# A nanobody on the strands and loops of a cupin

The binder covers a patch of β-strands and neighbouring loops on a quercetin dioxygenase-like cupin family protein from Bacteroidota. This surface mixes hydrophobic side chains with acidic, basic and polar ones. All structures and binding effects here are inferred by computation, and none is observed experimentally.

Target sequence: MKQSKEFLLHKEIAVETVGNGVTRQIFGYNSQILLAKITFEKGSIGDVHQHPHVQTSYIESGKFEVMINNSKQILEKGDGFFVPGDTDHGVVCLEAGVIIDTFTPAREDFLK

Starting nanobody (VHH): EVQLVESGGGLVQAGGSLRLSCVASGITLKDSVLAWYRQPPGNERDWVATIYEDVKRYADSVKGRFTVSRDNAKNTLYLQMNSLEPEDTATYYCWDFYHQIWGQGTLVTVSS

Co-folded model of the target and the binder:
Amino acid sequence: MKQSKEFLLHKEIAVETVGNGVTRQIFGYNSQILLAKITFEKGSIGDVHQHPHVQTSYIESGKFEVMINNSKQILEKGDGFFVPGDTDHGVVCLEAGVIIDTFTPAREDFLK
Amino acid sequence: EVQLVESGGGLVQAGGSLRLSCVASGITLKDSVLAWYRQPPGNERDWVATIYEDVKRYADSVKGRFTVSRDNAKNTLYLQMNSLEPEDTATYYCWDFYHQIWGQGTLVTVSS
């Protein structure tokens, strides 16, 4: 498993398109943990999916409706959500913004 | 008991127009995030358009030619397809984000 640099400058980190109106930047990681910055345009969607990785997320800006299993909640700047392993979750971007996602173990599928 | 049923597909000449409908039962479309996808013969299902409240998003390949809309009184999602091209040939599906359900599909064939 690769490991990131200790200091990660956003201007030097590749921006990857991962959906219509959705981009991702991979920040710090090793085999145990990974942090990603996900940027959403208004009306864009993070499709409902699941993964074995435990995820904790923070709304850095904007407003989102987050669905976790059968529950949904509108979250805005300063709010967060927690996704246990193998749990369906998805988002709708209500106001353009940024979600910070952290996974344990690292999302190795993001690093290829 | 949630069900989505598409209709309006058929054979059309290139440059023509077609309007697809997706009638929902067991859910209220007004409060949902709805999308159209298409699956060209022998290919994967591709995103086409999404509607959430008054926000509409389109794949680059259809922007300016297709218009997604809904009629809340009829609980129906529409896709108006203009200036059709042979590359638009596919089975078109409507999709509901919150219930994670698909319609059965309606075939659109665009002849040269």
């Amino acid at each position: 498993m690769k490991q990131s640099k200790e200091f990660l400058l956003h201007k030097e980190i590749a921006v990857e398109t991962v959906g219509n109106g959705v981009t991702r930047q991979i920040f710090g990681y090793n085999s145990q943990i990974l942090l990603a910055k996900i940027t959403f345009e208004k009306g864009s969607i993070g499709d409902v999916h699941q993964h074995p990785h435990v995820q904790t997320s923070y709304i850095e800006s904007g407003k989102f409706e987050v669905m976790i299993n059968n529950s949904k909640q509108i979250l805005e700047k300063g709010d967060g959500f927690f996704v246990p392993g193998d749990t369906d979750h998805g988002v709708v971007c209500l106001e353009a913004g940024v979600i910070i996602d952290t996974f344990t173990p690292a999302r190795e599928d993001f690093l290829k | 008991e949630v069900q989505l049923v598409e209709s309006g597909g058929g054979l059309v000449q290139a440059g023509g127009s077609l309007r697809l409908s997706c009638v929902a039962s067991g859910i209220t479309l007004k409060d949902s995030v709805l999308a159209w996808y298409r699956q060209p013969p022998g290919n994967e299902r591709d995103w086409v358009a999404t509607i959430y409240e008054d926000v509409k998003r389109y794949a680059d390949s259809v922007k300016g030619r297709f218009t997604v809309s809904r009629d809340n009184a009829k609980n129906t999602l529409y896709l108006q397809m203009n200036s059709l091209e042979p590359e638009d040939t596919a089975t078109y599906y409507c999709w509901d984000f919150y219930h994670q359900i698909w319609g059965q599909g309606t075939l659109v064939t665009v002849s040269s």

Numbering runs sequentially along each chain, without an antibody scheme. Swaps are always in the binder, and each trial is compared with the parent sequence, the best design up to that point.

## CDR2 and its target contacts

Trial 1 is V55R, and the variant is predicted to lose a great deal of affinity. In CDR2, Val55 rests against target Lys42, whereas the arginine variant cannot be placed reliably. A long, positive side chain beside a lysine plausibly brings both crowding and repulsion.

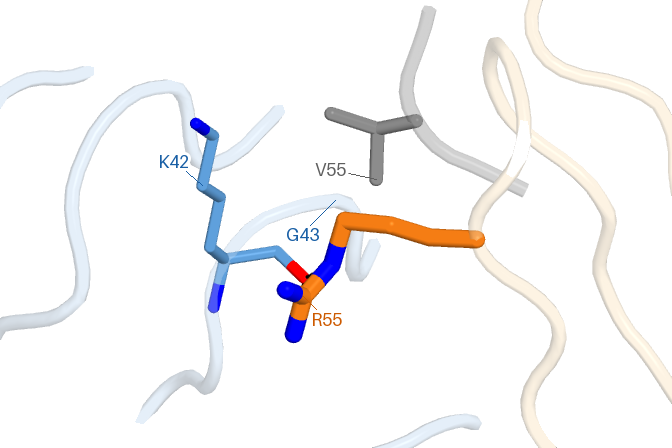
V55R near target Lys42 and Gly43, with the old side chain gray, the new one orange and target residues blue. Only one of the repeated predictions is pictured each time, with dashes for its possible hydrogen bonds; the text counts only contacts that most of the models share.

In trial 2, predicted affinity for the Y52E variant drops sharply. Binder Tyr52 lies over target Val92 and Leu94, and with glutamate no dependable binding mode emerges. These hydrophobic neighbours probably suit a ring better than a carboxylate that must shed water.

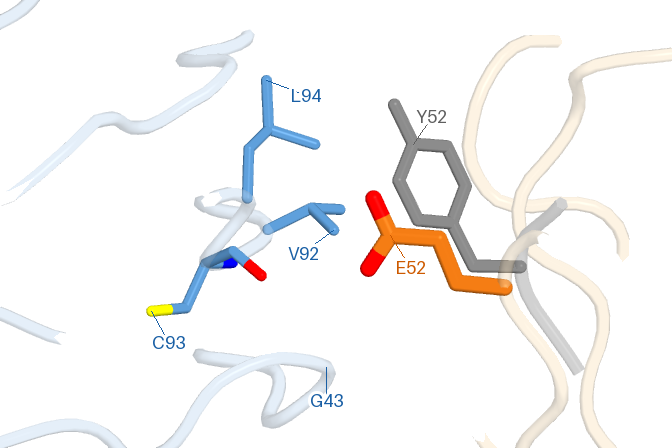
Y52E beside target Val92, Cys93 and Leu94.

In trial 3, the computed effect of T50I/R57P on binding is negative. Binder Thr50 only grazes target Ile45, but Arg57 forms a salt bridge with target Glu41, hydrogen-bonds to Asn20 and the Lys42 backbone, and lies along Gly43 and Ser44. The variant's placement is uncertain. Proline cannot supply those polar bonds, though the swaps are not tested separately.

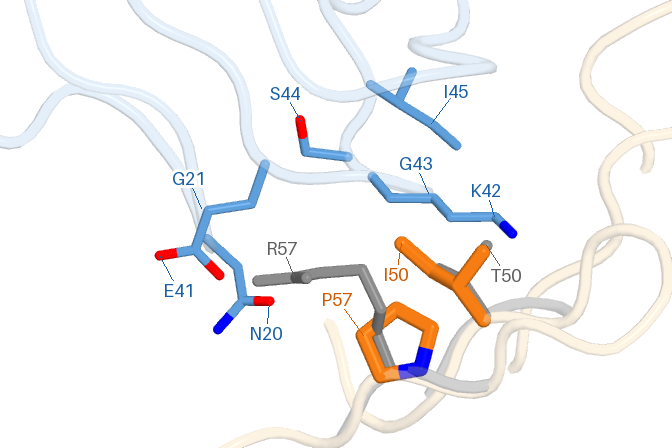
T50I/R57P laid onto the parent's pose, near target Asn20, Glu41, Lys42 and Ile45.

In trial 4, the Y52M/R57H variant's modelled engagement with the target fades, and its position is unresolved. Methionine stays hydrophobic but lacks the ring that covers target Val92 and Leu94. Histidine is shorter than arginine and mostly neutral, so probably a poorer partner for target Glu41. Either swap could be responsible.

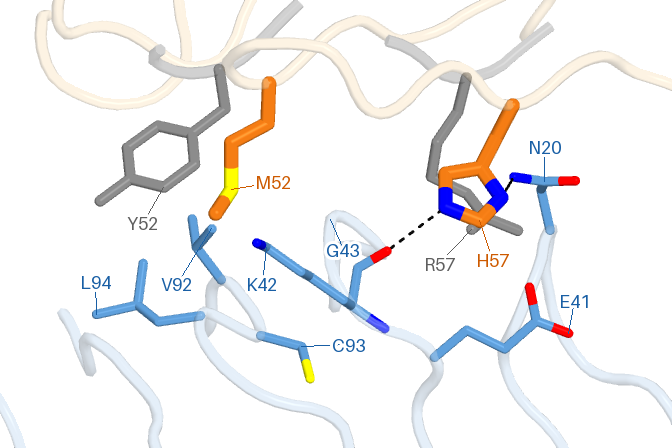
Y52M/R57H near target Asn20, Glu41, Val92 and Leu94.

## CDR3 and the CDR2 flank

If T50R/Y98W is engineered into this binder, as in trial 5, the target is expected to find it a tighter partner. Arg50 turns threonine's glancing touch on target Ile45 into a fuller contact and hydrogen-bonds to the Gly43 backbone. In CDR3, Trp98 gives up tyrosine's hydrogen bond to target Glu65, stays against Glu65 and Lys72, and adds Met67 and Val92. Binder Val33 loses touch with Ile45. The new backbone bond and the broader ring may both help, and both swaps enter the parent sequence.

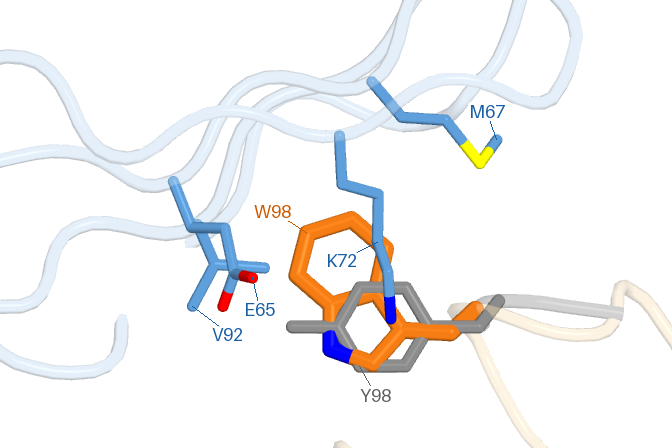
Y98W among target Glu65, Met67, Lys72 and Val92.

For Y58M in trial 6, the prediction is weaker binding than the parent sequence. Tyr58 in CDR2 just brushes target Asn20, and methionine makes no lasting contact. So small a change in contacts does not readily explain the loss.

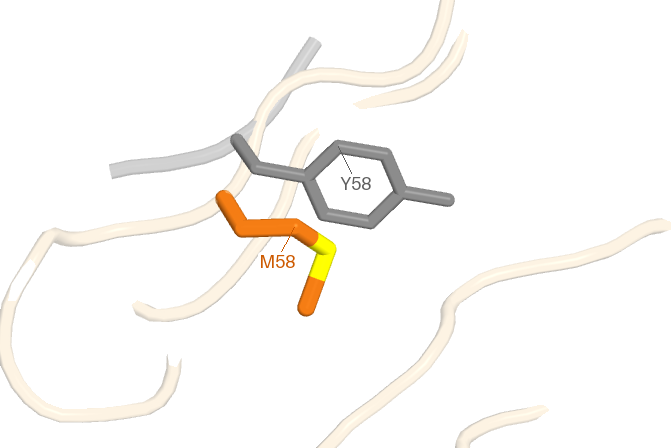
Y58M, with no target residue close enough to draw.

Trial 7 is R57A/F97N, a variant predicted to lose much of its affinity. Alanine removes the side chain that bonds to target Asn20, Glu41 and Lys42. Asparagine replaces a CDR3 ring touching target Ile45, Asp47, Val48 and Gly90 through Val92. No trustworthy complex results, and the blame cannot be divided.

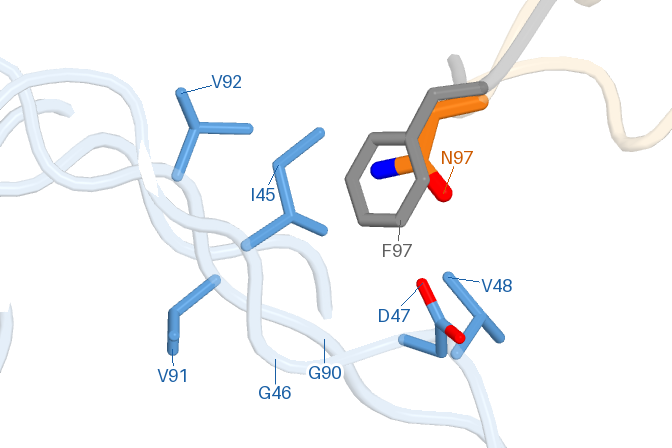
F97N beside target Ile45, Asp47, Val48 and Val92.

In trial 8, predicted affinity for the F97E variant rises sharply. Glutamate gives up much of the ring's contact but stays against target Val48 and hydrogen-bonds to its backbone. Elsewhere, binder Trp98 reaches Val48, Tyr52 meets Glu65, and the backbone of Asp31 bonds to Lys72. The new bonds and closer seating apparently outweigh having a negative charge near target Asp47. F97E is carried forward.

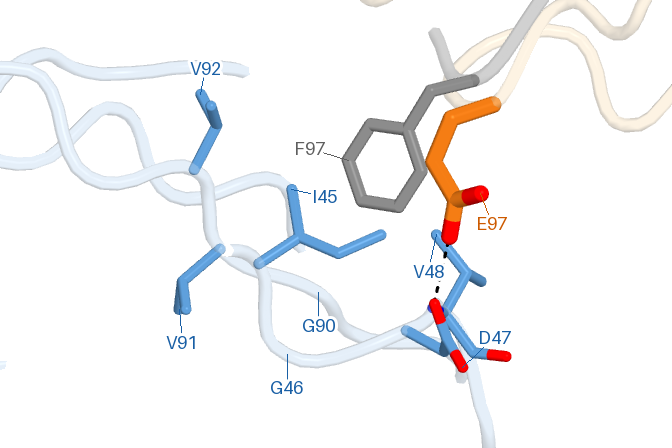
F97E beside target Ile45, Asp47, Val48 and Val92.

In trial 9, the computed effect of Q100R on binding is negative. Like the CDR3 glutamine it replaces, arginine touches target Val48, and it adds a hydrogen bond to Asn70 and a salt bridge with Asp88. These contacts look favorable and leave the loss unexplained.

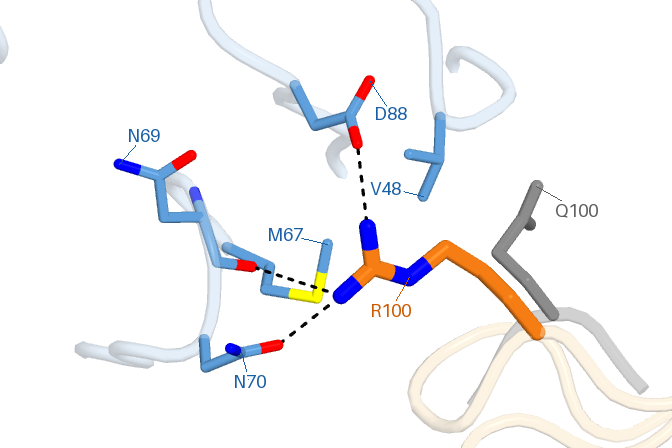
Q100R near target Val48, Asn70 and Asp88.

## CDR2 along the target strands

In trial 10, the Y52H/E53K variant's modelled engagement with the target intensifies. Tyr52 by now hydrogen-bonds to target Glu65, and histidine keeps that bond and the Val92 contact. It releases Leu94, which binder Val55 picks up. Lys53 leans on target Ile74, where Glu53 has no stable contact. Exchanging an acid for a base may also suit the surface around Glu65. Neither swap is isolated, and both join the parent sequence.

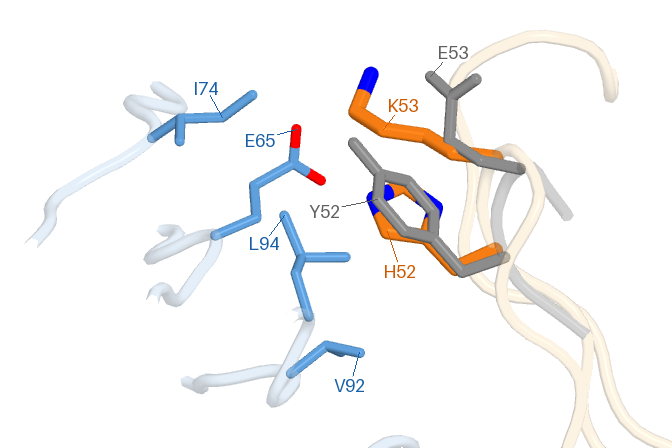
Y52H/E53K near target Glu65, Ile74, Val92 and Leu94.

With R57D in trial 11, the target is expected to find the binder a far looser partner, and no reliable arrangement is found. Aspartate is probably too short to bridge target Asn20 and the Lys42 backbone, and it offers Glu41 a like charge in place of a salt bridge. This single swap shows directly how sensitive position 57 is.

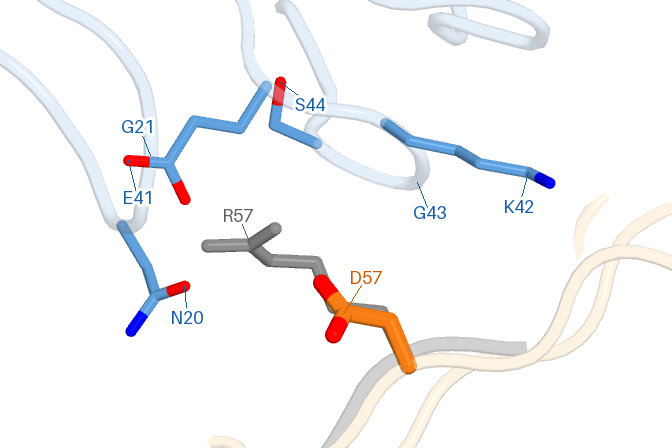
R57D laid onto the parent's pose, near target Asn20, Glu41 and Lys42.

For S32K/R50T in trial 12, the prediction is much weaker binding than the parent sequence, with no settled placement. Ser32 in CDR1 has no persistent target contact, while Arg50 bonds to the backbone of target Gly43 and rests on Ile45. Threonine probably cannot reach that backbone, although the added lysine may also interfere.

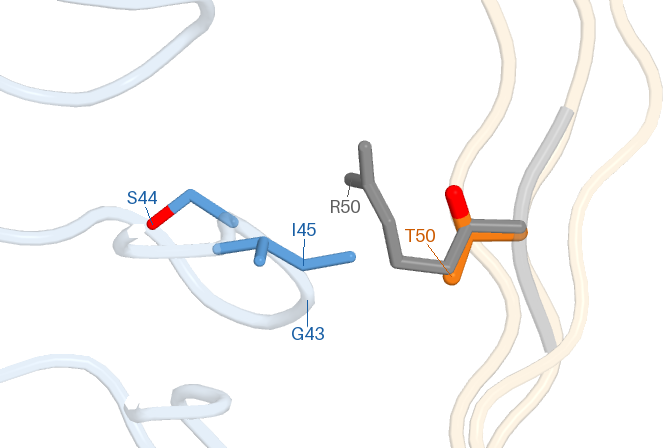
R50T beside target Gly43, Ser44 and Ile45.

Trial 13 is R50K/R57N, and the variant is predicted to suffer a large loss of affinity. Its binding mode is unclear. Lysine keeps the charge of Arg50 but lacks the flat guanidinium group facing target Gly43. Asparagine can hydrogen-bond, but has neither the reach of Arg57 nor its charge for target Glu41. Either loss could matter.

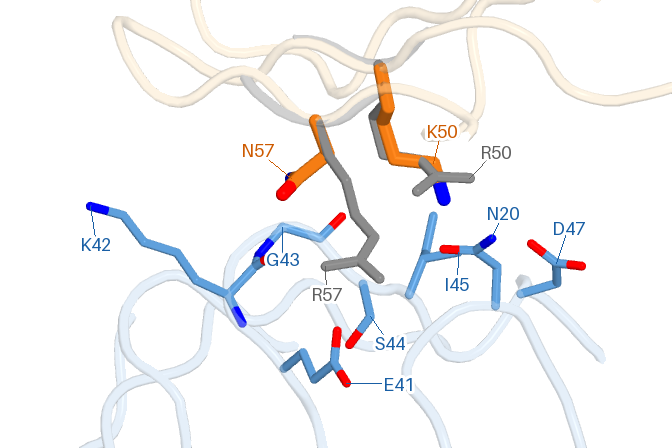
R50K/R57N laid onto the parent's pose, near target Asn20, Glu41, Gly43 and Ile45.

## Contacts across the CDR loops

In trial 14, predicted affinity for the H52Y/E97W variant falls steeply, and the complex is poorly defined. His52 meets target Glu65 and Val92, as tyrosine does in earlier parents. Glu97 now touches target Ile45 as well as bonding to the Val48 backbone. A bulky indole that cannot accept that bond is the likelier problem, though this is not isolated.

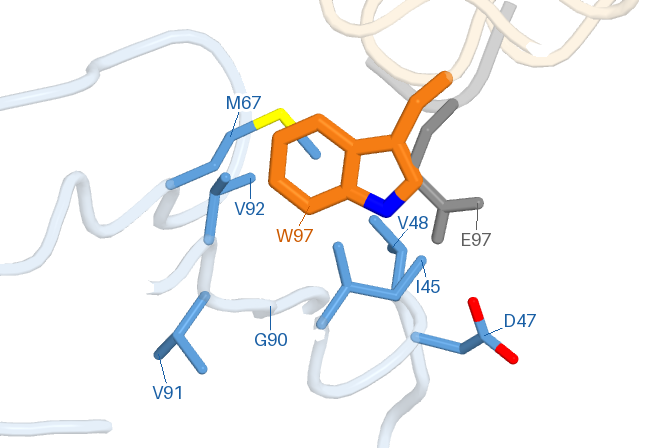
E97W among target Ile45, Asp47, Val48 and Val92.

In trial 15, the computed effect of D31E/R57K on binding is strongly negative. In CDR1, Glu31 preserves the bond from its backbone to target Lys72. Lys57 retains the interactions with target Asn20, Glu41, Gly43 and Ser44 but loses the hydrogen bond to the Lys42 backbone. That hints that arginine's geometry matters beyond its charge, although D31E may share the cost.

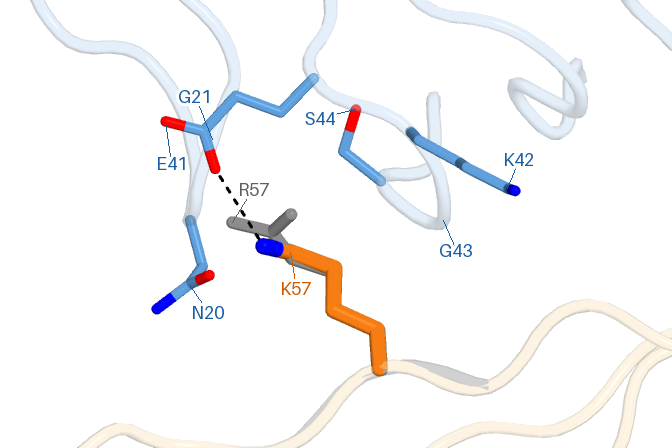
R57K near target Asn20, Glu41, Lys42 and Ser44.

In trial 16, the H52T/V55Y variant's modelled engagement with the target fades markedly, leaving its placement in doubt. Threonine may be too short to span target Glu65 and Val92 as histidine does. Tyrosine may crowd the space that valine fills by target Lys42 and Leu94, which would fit the V55R result.

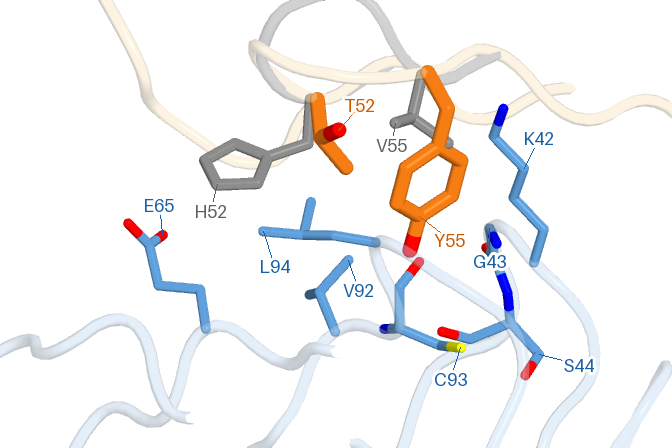
H52T/V55Y laid onto the parent's pose, near target Lys42, Glu65, Val92 and Leu94.

With D31Y/Q100S in trial 17, the target is expected to find the binder a much looser partner, and no convincing complex forms. Binder Asp31 bonds to target Lys72 through its backbone, which tyrosine could in principle preserve, and serine shortens the side chain touching target Val48. These modest contacts do not explain so large a loss.

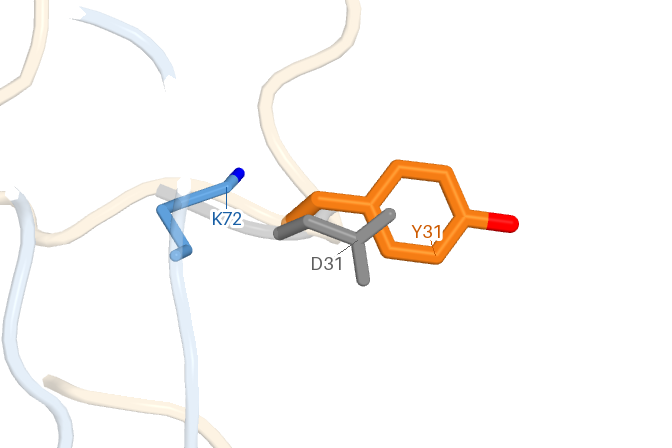
D31Y laid onto the parent's pose, beside target Lys72.

## The whole interface

The best design is that of trial 10, combining T50R, Y52H, E53K, F97E and Y98W. It is predicted to bind far better than the starting nanobody, with a confidently modelled interface.

Final sequence: EVQLVESGGGLVQAGGSLRLSCVASGITLKDSVLAWYRQPPGNERDWVARIHKDVKRYADSVKGRFTVSRDNAKNTLYLQMNSLEPEDTATYYCWDEWHQIWGQGTLVTVSS

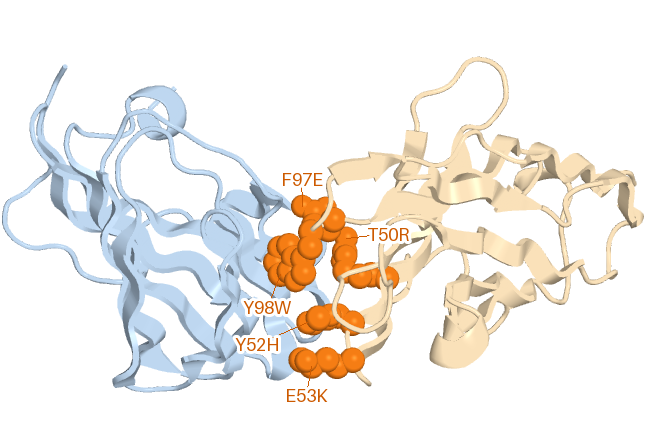
The final complex, with the target pale blue, the binder pale orange and side chains that differ from the start as orange spheres.

The predictions favor a broad aromatic residue surrounded by well-placed polar bonds. In the final model, binder Trp98 covers target Val48, Met67, Lys72 and Gly90 through Val92, and hydrogen-bonds to Glu65. Beside it, Glu97 bonds to the target's Val48 backbone and is favored over phenylalanine despite nearby Asp47.

In CDR2, the models favor arginine at 57, for target Asn20, Glu41 and the Lys42 backbone, and at 50, for the Gly43 backbone and Ile45. Position 52 suits a hydrogen-bonding ring between target Glu65 and Val92, preferably histidine paired with Lys53 against Ile74. Position 55 suits a compact hydrophobic residue. Binder Asp31, Val33, Trp47 and Gln100 complete the interface.

The predictions argue against acids at 52 or 57, long or bulky side chains at 55, and the swaps Y58M and Q100R. Every variant that replaces Arg57 or Arg50 fares worse, even with lysine, though most of these also carry a second swap.